# Nanobody variants against a DUF6898 domain-containing protein

Target, a DUF6898 domain-containing protein from Alphaproteobacteria: MATRGDDGVIFEFVSIGAYVKVSAIDPVTGVEASIVGDPLSGEMTLRRTALRKLQFVLDKKKGGRP

Starting nanobody (VHH), numbered sequentially along the chain: QLQLVESGGGLVQPGGSLRLSCEASGFKDTSAYWAWYRQAPGKQRELVAFIFSTGFAYYADSVKGRFTISRDNAKNTVYLQMNSLRPEDTAIYYCAKFVLEVFTYLRIYWGKGTPVTVSS

Here is the predicted structure of the unmutated complex.
């Protein structure tokens, strides 16, 4: 399942046994982050967690210089 | 030599249909992601549709229900079926191929673009 959040990030949810892999992609930069989570946490929580990881990766690339 | 070549663009009347194709050559992968972008004069390039290696697709709100992205892995080709075309769909359409280069980074390869004009 692929959806787009309000921030323009594209999400994919893939079931892996009892877990779900959530991938978040910034289509402007091509940066991808993924998490594995409990499907019972709910779609909103899983999306937010994947987005937070993606934002951390994006910020680290920008803020890696003084 | 890695190349993405779009085809299928042209002039069409409002309400008409076009099918864009983009064929990749020189690539060895079969599990990339693909997208179509468009750029109208004086505007920034915008994402139109995105398709994962799983076949799941995302569409911009402005094209939902009218456009369909699809892929043919055997031909290393992505398609964009554009129906119910409107003058505001006028743009140069670019295909993009997202190929895994490093752990969290997808390298984006771009086609040259194919112009689409929707006008009476």
């Amino acid at each position: 399942m692929a959806t787009r959040g309000d921030d323009g990030v594209i999400f994919e949810f893939v079931s892996i046994g009892a877990y779900v892999k959530v991938s978040a992609i910034d289509p402007v930069t091509g940066v991808e982050a993924s998490i594995v989570g409990d499907p019972l946490s709910g779609e909103m929580t899983l999306r937010r967690t994947a987005l937070r990881k993606l934002q951390f990766v994006l910020d680290k690339k920008k803020g890696g210089r003084p | 030599q890695l190349q993405l070549v779009e085809s299928g663009g042209g002039l069409v009347q409002p309400g008409g249909s076009l099918r864009l194709s983009c064929e990749a050559s020189g690539f060895k992968d079969t599990s990339a992601y693909w997208a179509w972008y468009r750029q109208a004069p004086g505007k920034q390039r915008e994402l139109v549709a995105f398709i994962f290696s799983t076949g799941f697709a995302y569409y911009a709100d402005s094209v939902k229900g009218r456009f369909t992205i699809s892929r043919d892995n055997a031909k290393n080709t992505v398609y964009l079926q554009m129906n119910s075309l409107r003058p505001e769909d006028t743009a140069i359409y670019y295909c993009a191929k997202f190929v895994l280069e490093v752990f969290t980074y997808l390298r984006i390869y771009w086609g040259k673009g194919t112009p689409v004009t929707v006008s009476s």

All structures and outcomes below were computed from models of the binding interface, not measured.

## The aromatic residues of CDR1 and CDR2

Modeling suggested that, upon Y33W, the binder lost affinity for the target. In CDR1, Y33 had rested against target I25 and hydrogen-bonded to target E32. The variant could not be placed reliably, so it is only an inference that the larger indole fitted poorly or missed the tyrosine hydroxyl.

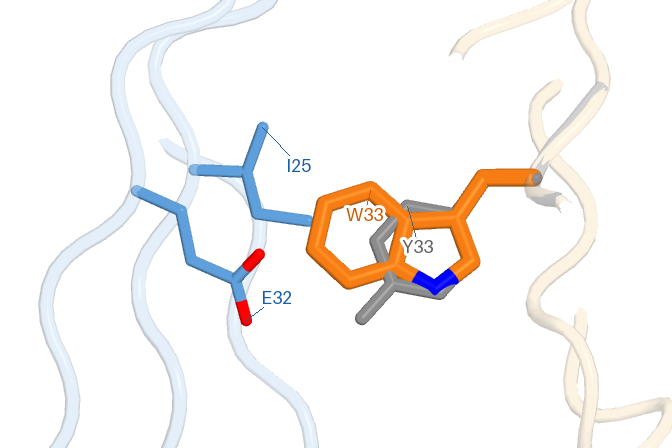
Y33W laid onto the earlier design's pose, with the old side chain gray, the new one orange, and target I25 and E32 blue. In every panel, a dashed line is a polar contact in that particular model; only those that persist from model to model count as bonds in the text.

The F52N substitution in CDR2 was predicted to leave the binder less able to bind. F52 had lain against target A2, I10, E12 and I25, a largely nonpolar patch that a small amide would probably cover poorly. No dependable pose emerged, and the starting design remained the incumbent.

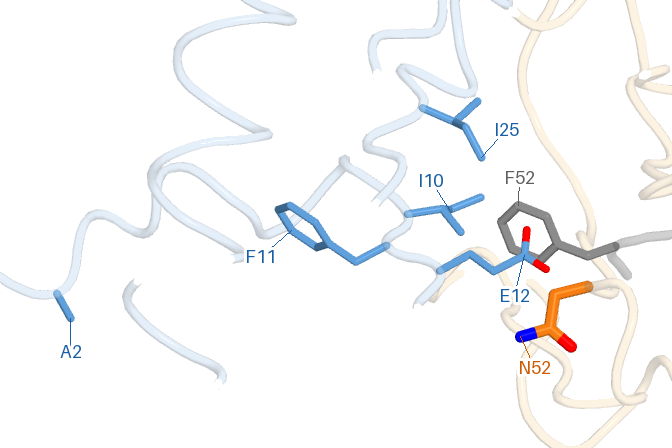
F52N with target A2, I10, F11, E12 and I25.

Carrying F56S, the binder outperformed the incumbent in predicted binding. The CDR2 phenylalanine had leaned on target M1, whereas serine sat against target E12 and hydrogen-bonded to it. Engaging E12 may have been worth more than holding a ring against the end of the target chain. F56S was carried forward.

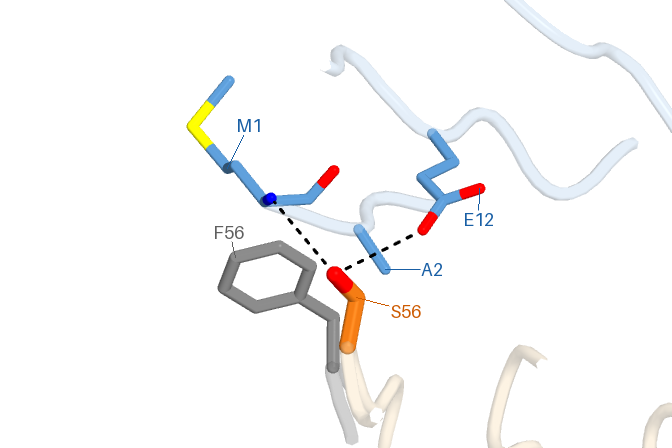
F56S with target M1, A2 and E12.

## CDR3 along the target strand from G30 to E32

The binder bearing L106R was modeled to engage the target far more tightly than the incumbent. Leucine had contacted target I25, G30 and E32, with a main-chain hydrogen bond to G30. Arginine gave up I25 but kept the rest and formed a salt bridge with E32, while binder T104 gained contact with target V57. Pairing a positive charge with the carboxylate probably drove the gain, and L106R was kept.

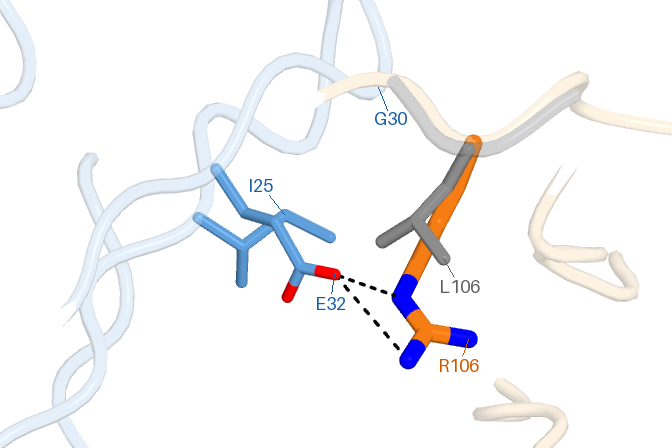
L106R with target I25, G30 and E32.

Modeling indicated that the binder retained its affinity upon T104D. Like threonine, aspartate lay against target V57 and made a backbone-to-backbone hydrogen bond with target E32, a bond that needs no particular side chain. The incumbent kept T104.

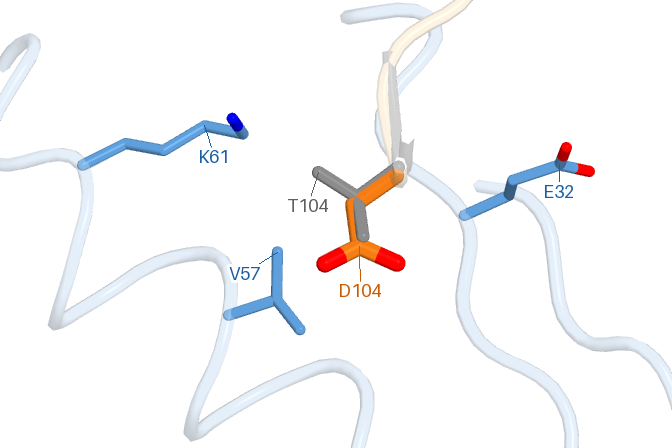
T104D with target E32, V57 and K61.

Together, L100V and R106T were predicted to leave the binder far less able to bind. Binder L100 had only grazed target E32, and valine made no lasting contact. T106 lost both the salt bridge to E32 and the backbone bond to target G30, which it now merely brushed. Elsewhere, binder L47 shifted from target R4 and I10 to P27, binder F98 met G30, and binder F52 left target F11. The losses at position 106 were the likelier cause, though neither substitution was tested alone. Both were dropped.

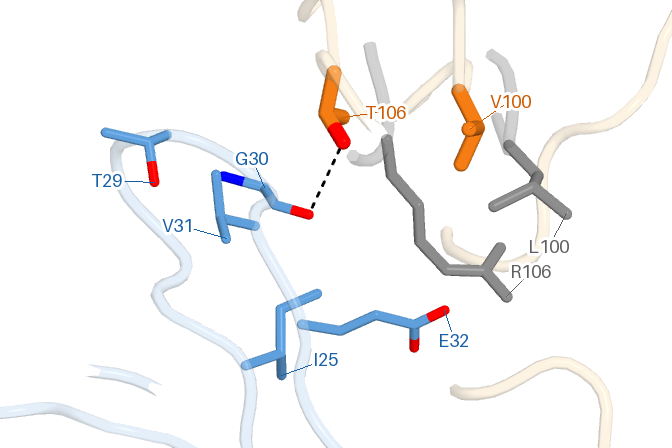
R106T and L100V with target I25, T29, G30, V31 and E32.

## CDR2 and CDR3 near the ends of the target chain

With S56L, the binder matched the incumbent in predicted binding. Leucine lost serine's hydrogen bond but stayed against target E12 and also reached target M1. The hydrogen bond therefore seemed replaceable: what serine and leucine shared, and phenylalanine had lacked, was contact with E12. S56 stayed.

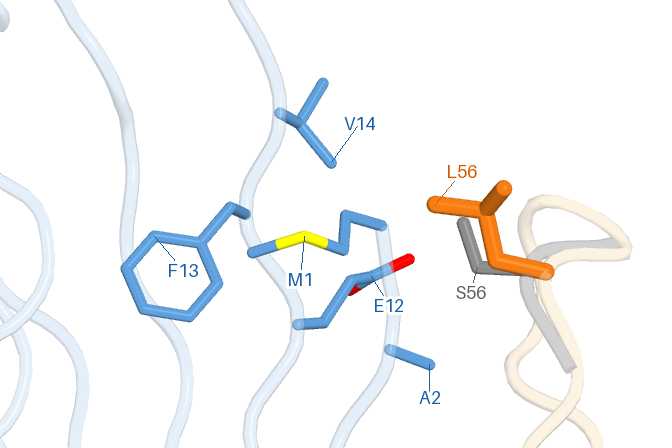
S56L with target M1, A2, E12, F13 and V14.

The binder bearing Y105R was expected to engage the target about as tightly as the incumbent. The CDR3 tyrosine had skimmed target T29, G30, V31 and K61, and arginine skimmed all but K61. Such light contact apparently left little to gain or lose, and Y105 was retained.

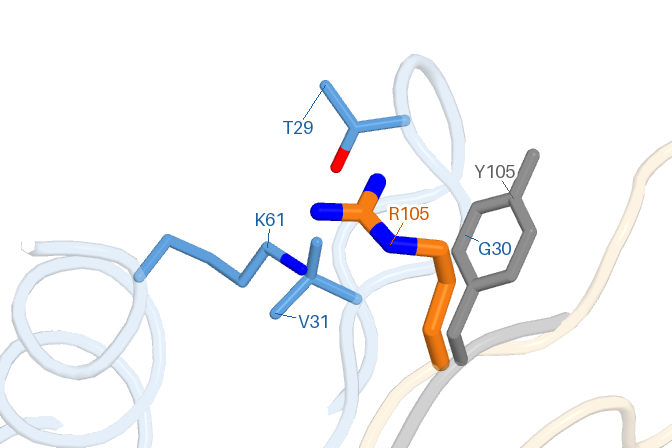
Y105R with target T29, G30, V31 and K61.

## Around target I25

Modeling suggested that, upon Y33R and R106D, the binder lost a great deal of affinity. Binder Y33 had contacted target I25 and hydrogen-bonded to target E32, while binder R106 had supplied the salt bridge to E32. The variant had no reliable pose and was set aside. Removing the ring and putting an acid near E32 could each have hurt, but their effects could not be separated.

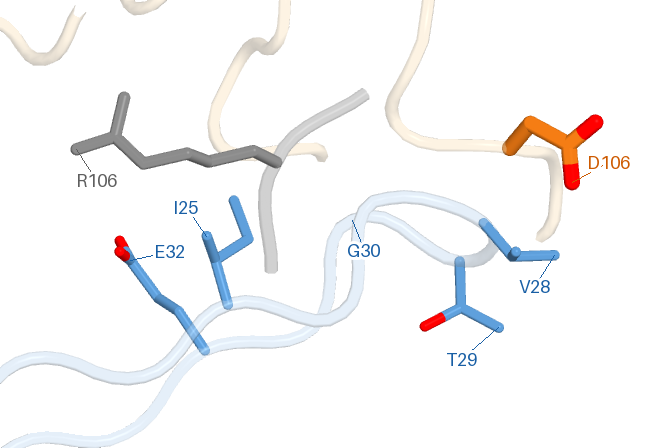
R106D laid onto the earlier design's pose, with target I25, V28, T29, G30 and E32.

The F50A variant was predicted to be far less able to bind the target. In CDR2, F50 had covered target I10 and I25, and a methyl group is probably too small to span those hydrophobic side chains. No trustworthy pose was available to confirm this, and F50 stayed.

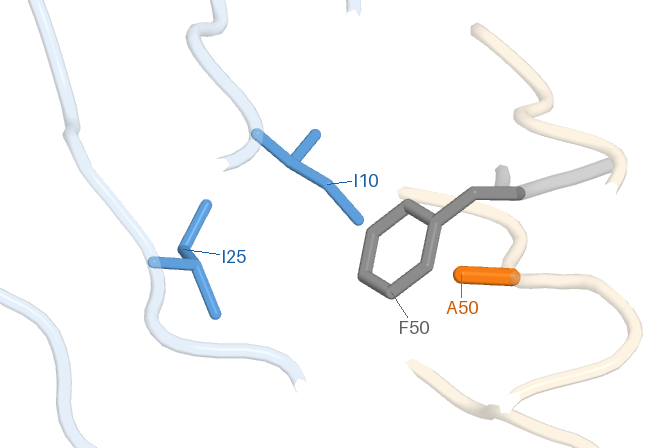
F50A with target I10 and I25.

## CDR1 and the middle of CDR3

Carrying S31D and T104D, the binder was level with the incumbent in computed binding. Position 31 in CDR1 had no persistent target contact as either residue. D104 kept the backbone bond to target E32 but this time left target V57, and binder R106 no longer nestled against target G30. These small losses appeared to be tolerated, and neither substitution was adopted.

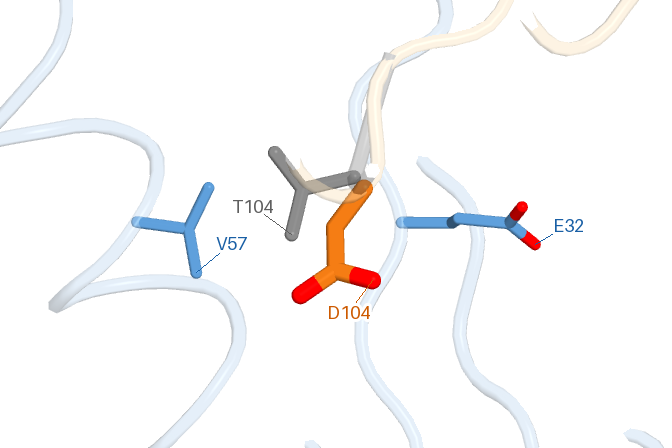
T104D with target E32 and V57.

The binder bearing L100K and V102T was predicted to engage the target more tightly than the incumbent. Where leucine had hardly reached target E32, K100 formed a salt bridge with it, joining binder R106. Position 102 made no sustained contact before or after, and packing against target G30 passed from binder R106 to Y105. The new charge pair was the most plausible explanation, although no variant isolated it. Both substitutions were carried forward.

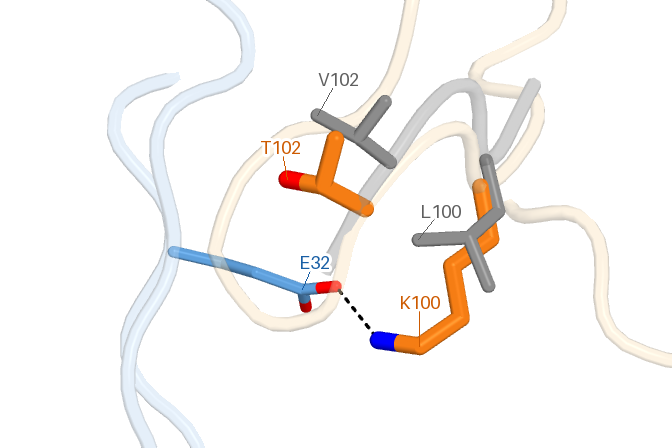
L100K and V102T with target E32.

In the models, the binder held on to its affinity upon F103E. Both side chains only brushed target E32, so the added negative charge presumably lay too far out to be repelled appreciably. The incumbent kept F103.

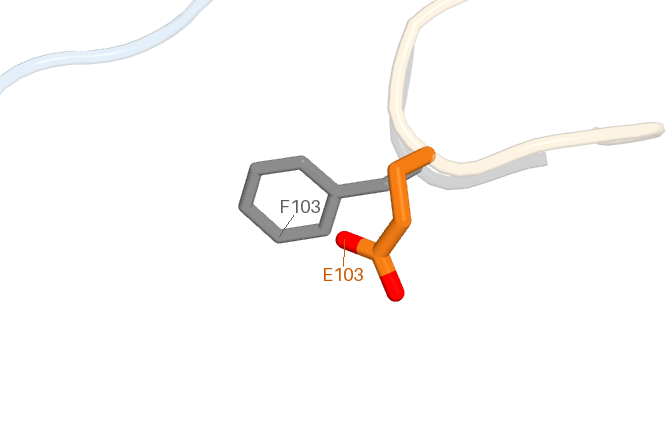
F103E, with no target residue close enough to be drawn.

The pair F103P and T104D was expected to leave the binder just as able to bind. Proline, like phenylalanine, made only glancing contact with target E32. D104 preserved the backbone bond to E32 and the contact with target V57, and added a salt bridge to target K61. The contacts did not explain why that bridge brought no net gain. Neither substitution was kept.

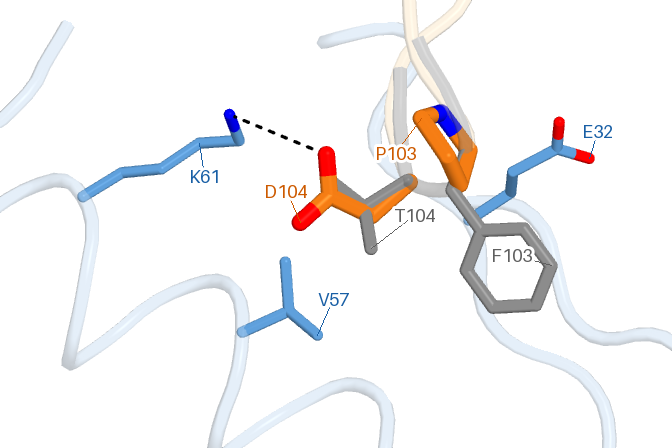
T104D and F103P with target E32, V57 and K61.

## CDR2 at target E12

With F52D, the binder fell short of the incumbent in predicted binding. The ring had covered target A2, I10, F11, E12 and I25, whereas aspartate touched only E12, bringing like charges together. Binder Y33 and the backbone of binder S53 gained hydrogen bonds to E12, but binder L47 lost target R4 and I10, and binder F50 lost target I25. Since neutral asparagine had also fared worse here, lost nonpolar packing was probably the common problem, with repulsion perhaps adding to it.

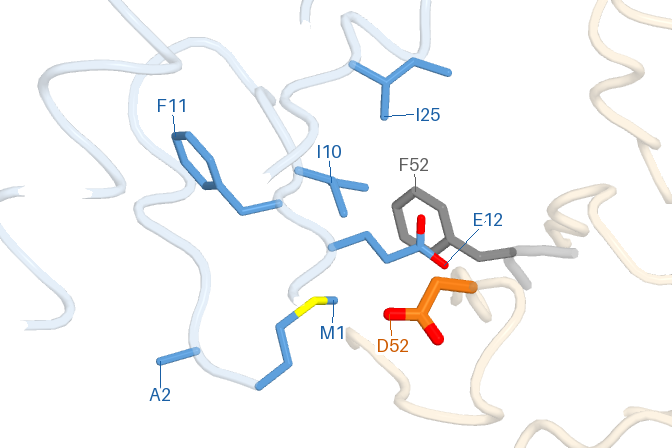
F52D with target M1, A2, I10, F11, E12 and I25.

The binder bearing F52T and T54V was modeled to engage the target less tightly than the incumbent. T52 hydrogen-bonded to target E12 but lacked the ring's wider reach. V54 still touched E12 without threonine's hydrogen bond, and binder S56 lost its bond to E12 as binder Y33 gained one. Binder L47 and F50 met target P27, with L47 leaving target R4 and I10. The result again fitted a need for the ring at position 52, though T54V may have contributed. The incumbent stood.

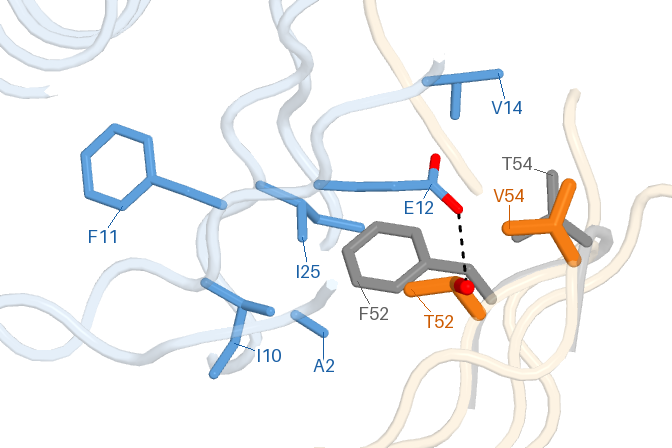
F52T and T54V with target A2, I10, F11, E12, V14 and I25.

## CDR3 position 101

Modeling suggested that the binder's affinity was about unchanged upon E101R. Neither side chain held a steady contact with the target, which probably explained why a charge reversal mattered so little, even though binder Y105 lost its packing against target G30. E101 was retained.

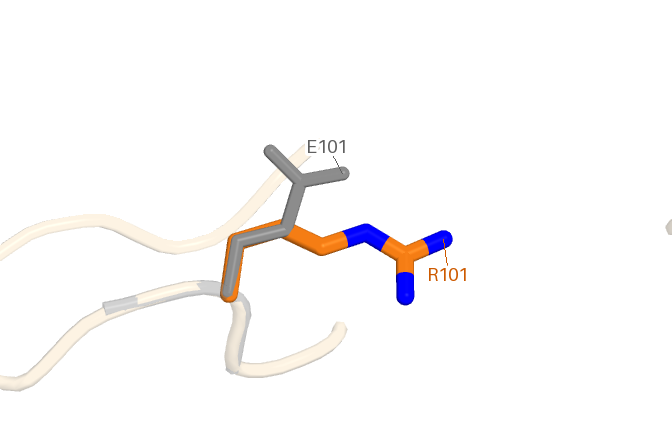
E101R, with no target residue near enough to be drawn.

## The whole interface

The best design combined F56S, L100K, V102T and L106R. It had a confidently modeled interface and was predicted to bind far better than the starting nanobody.

Final sequence: QLQLVESGGGLVQPGGSLRLSCEASGFKDTSAYWAWYRQAPGKQRELVAFIFSTGSAYYADSVKGRFTISRDNAKNTVYLQMNSLRPEDTAIYYCAKFVKETFTYRRIYWGKGTPVTVSS

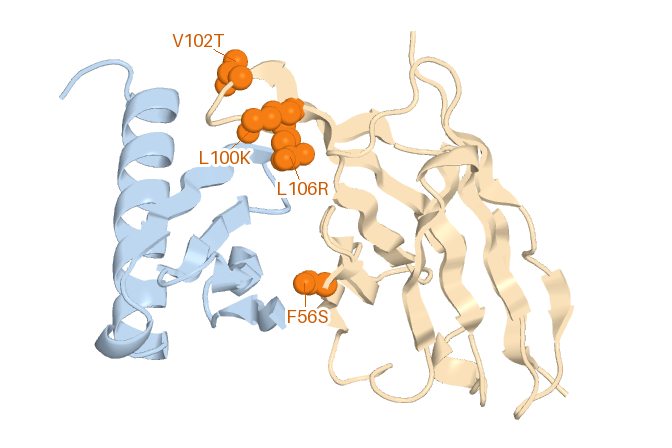
The final complex, with the target pale blue, the binder pale orange, and the side chains changed by F56S, L100K, V102T and L106R as orange spheres.

The predictions favored aromatic cover over the target's nonpolar patch at I10 and I25, supplied by binder Y33, F50 and F52. Alanine at 50, small polar or acidic residues at 52, and tryptophan at 33 were all disfavored. Beside this patch, binder T54 and S56 hydrogen-bonded to target E12, although leucine served as well as serine at 56, where phenylalanine did worse. Binder Y37, L47, Y58, F98 and I108 also contacted the target but were never varied.

At target E32, the predictions favored long, positively charged side chains: clearly arginine at binder position 106, and probably lysine at 100. Backbone hydrogen bonds from binder positions 104 and 106 held CDR3 along that strand. Both paired substitutions that removed R106 were predicted to bind far worse, making short or acidic residues there a risk to avoid. Binder positions 31, 101, 103, 104 and 105 accepted the changes tried without benefit, so added charge appeared useful only where it paired with target E32.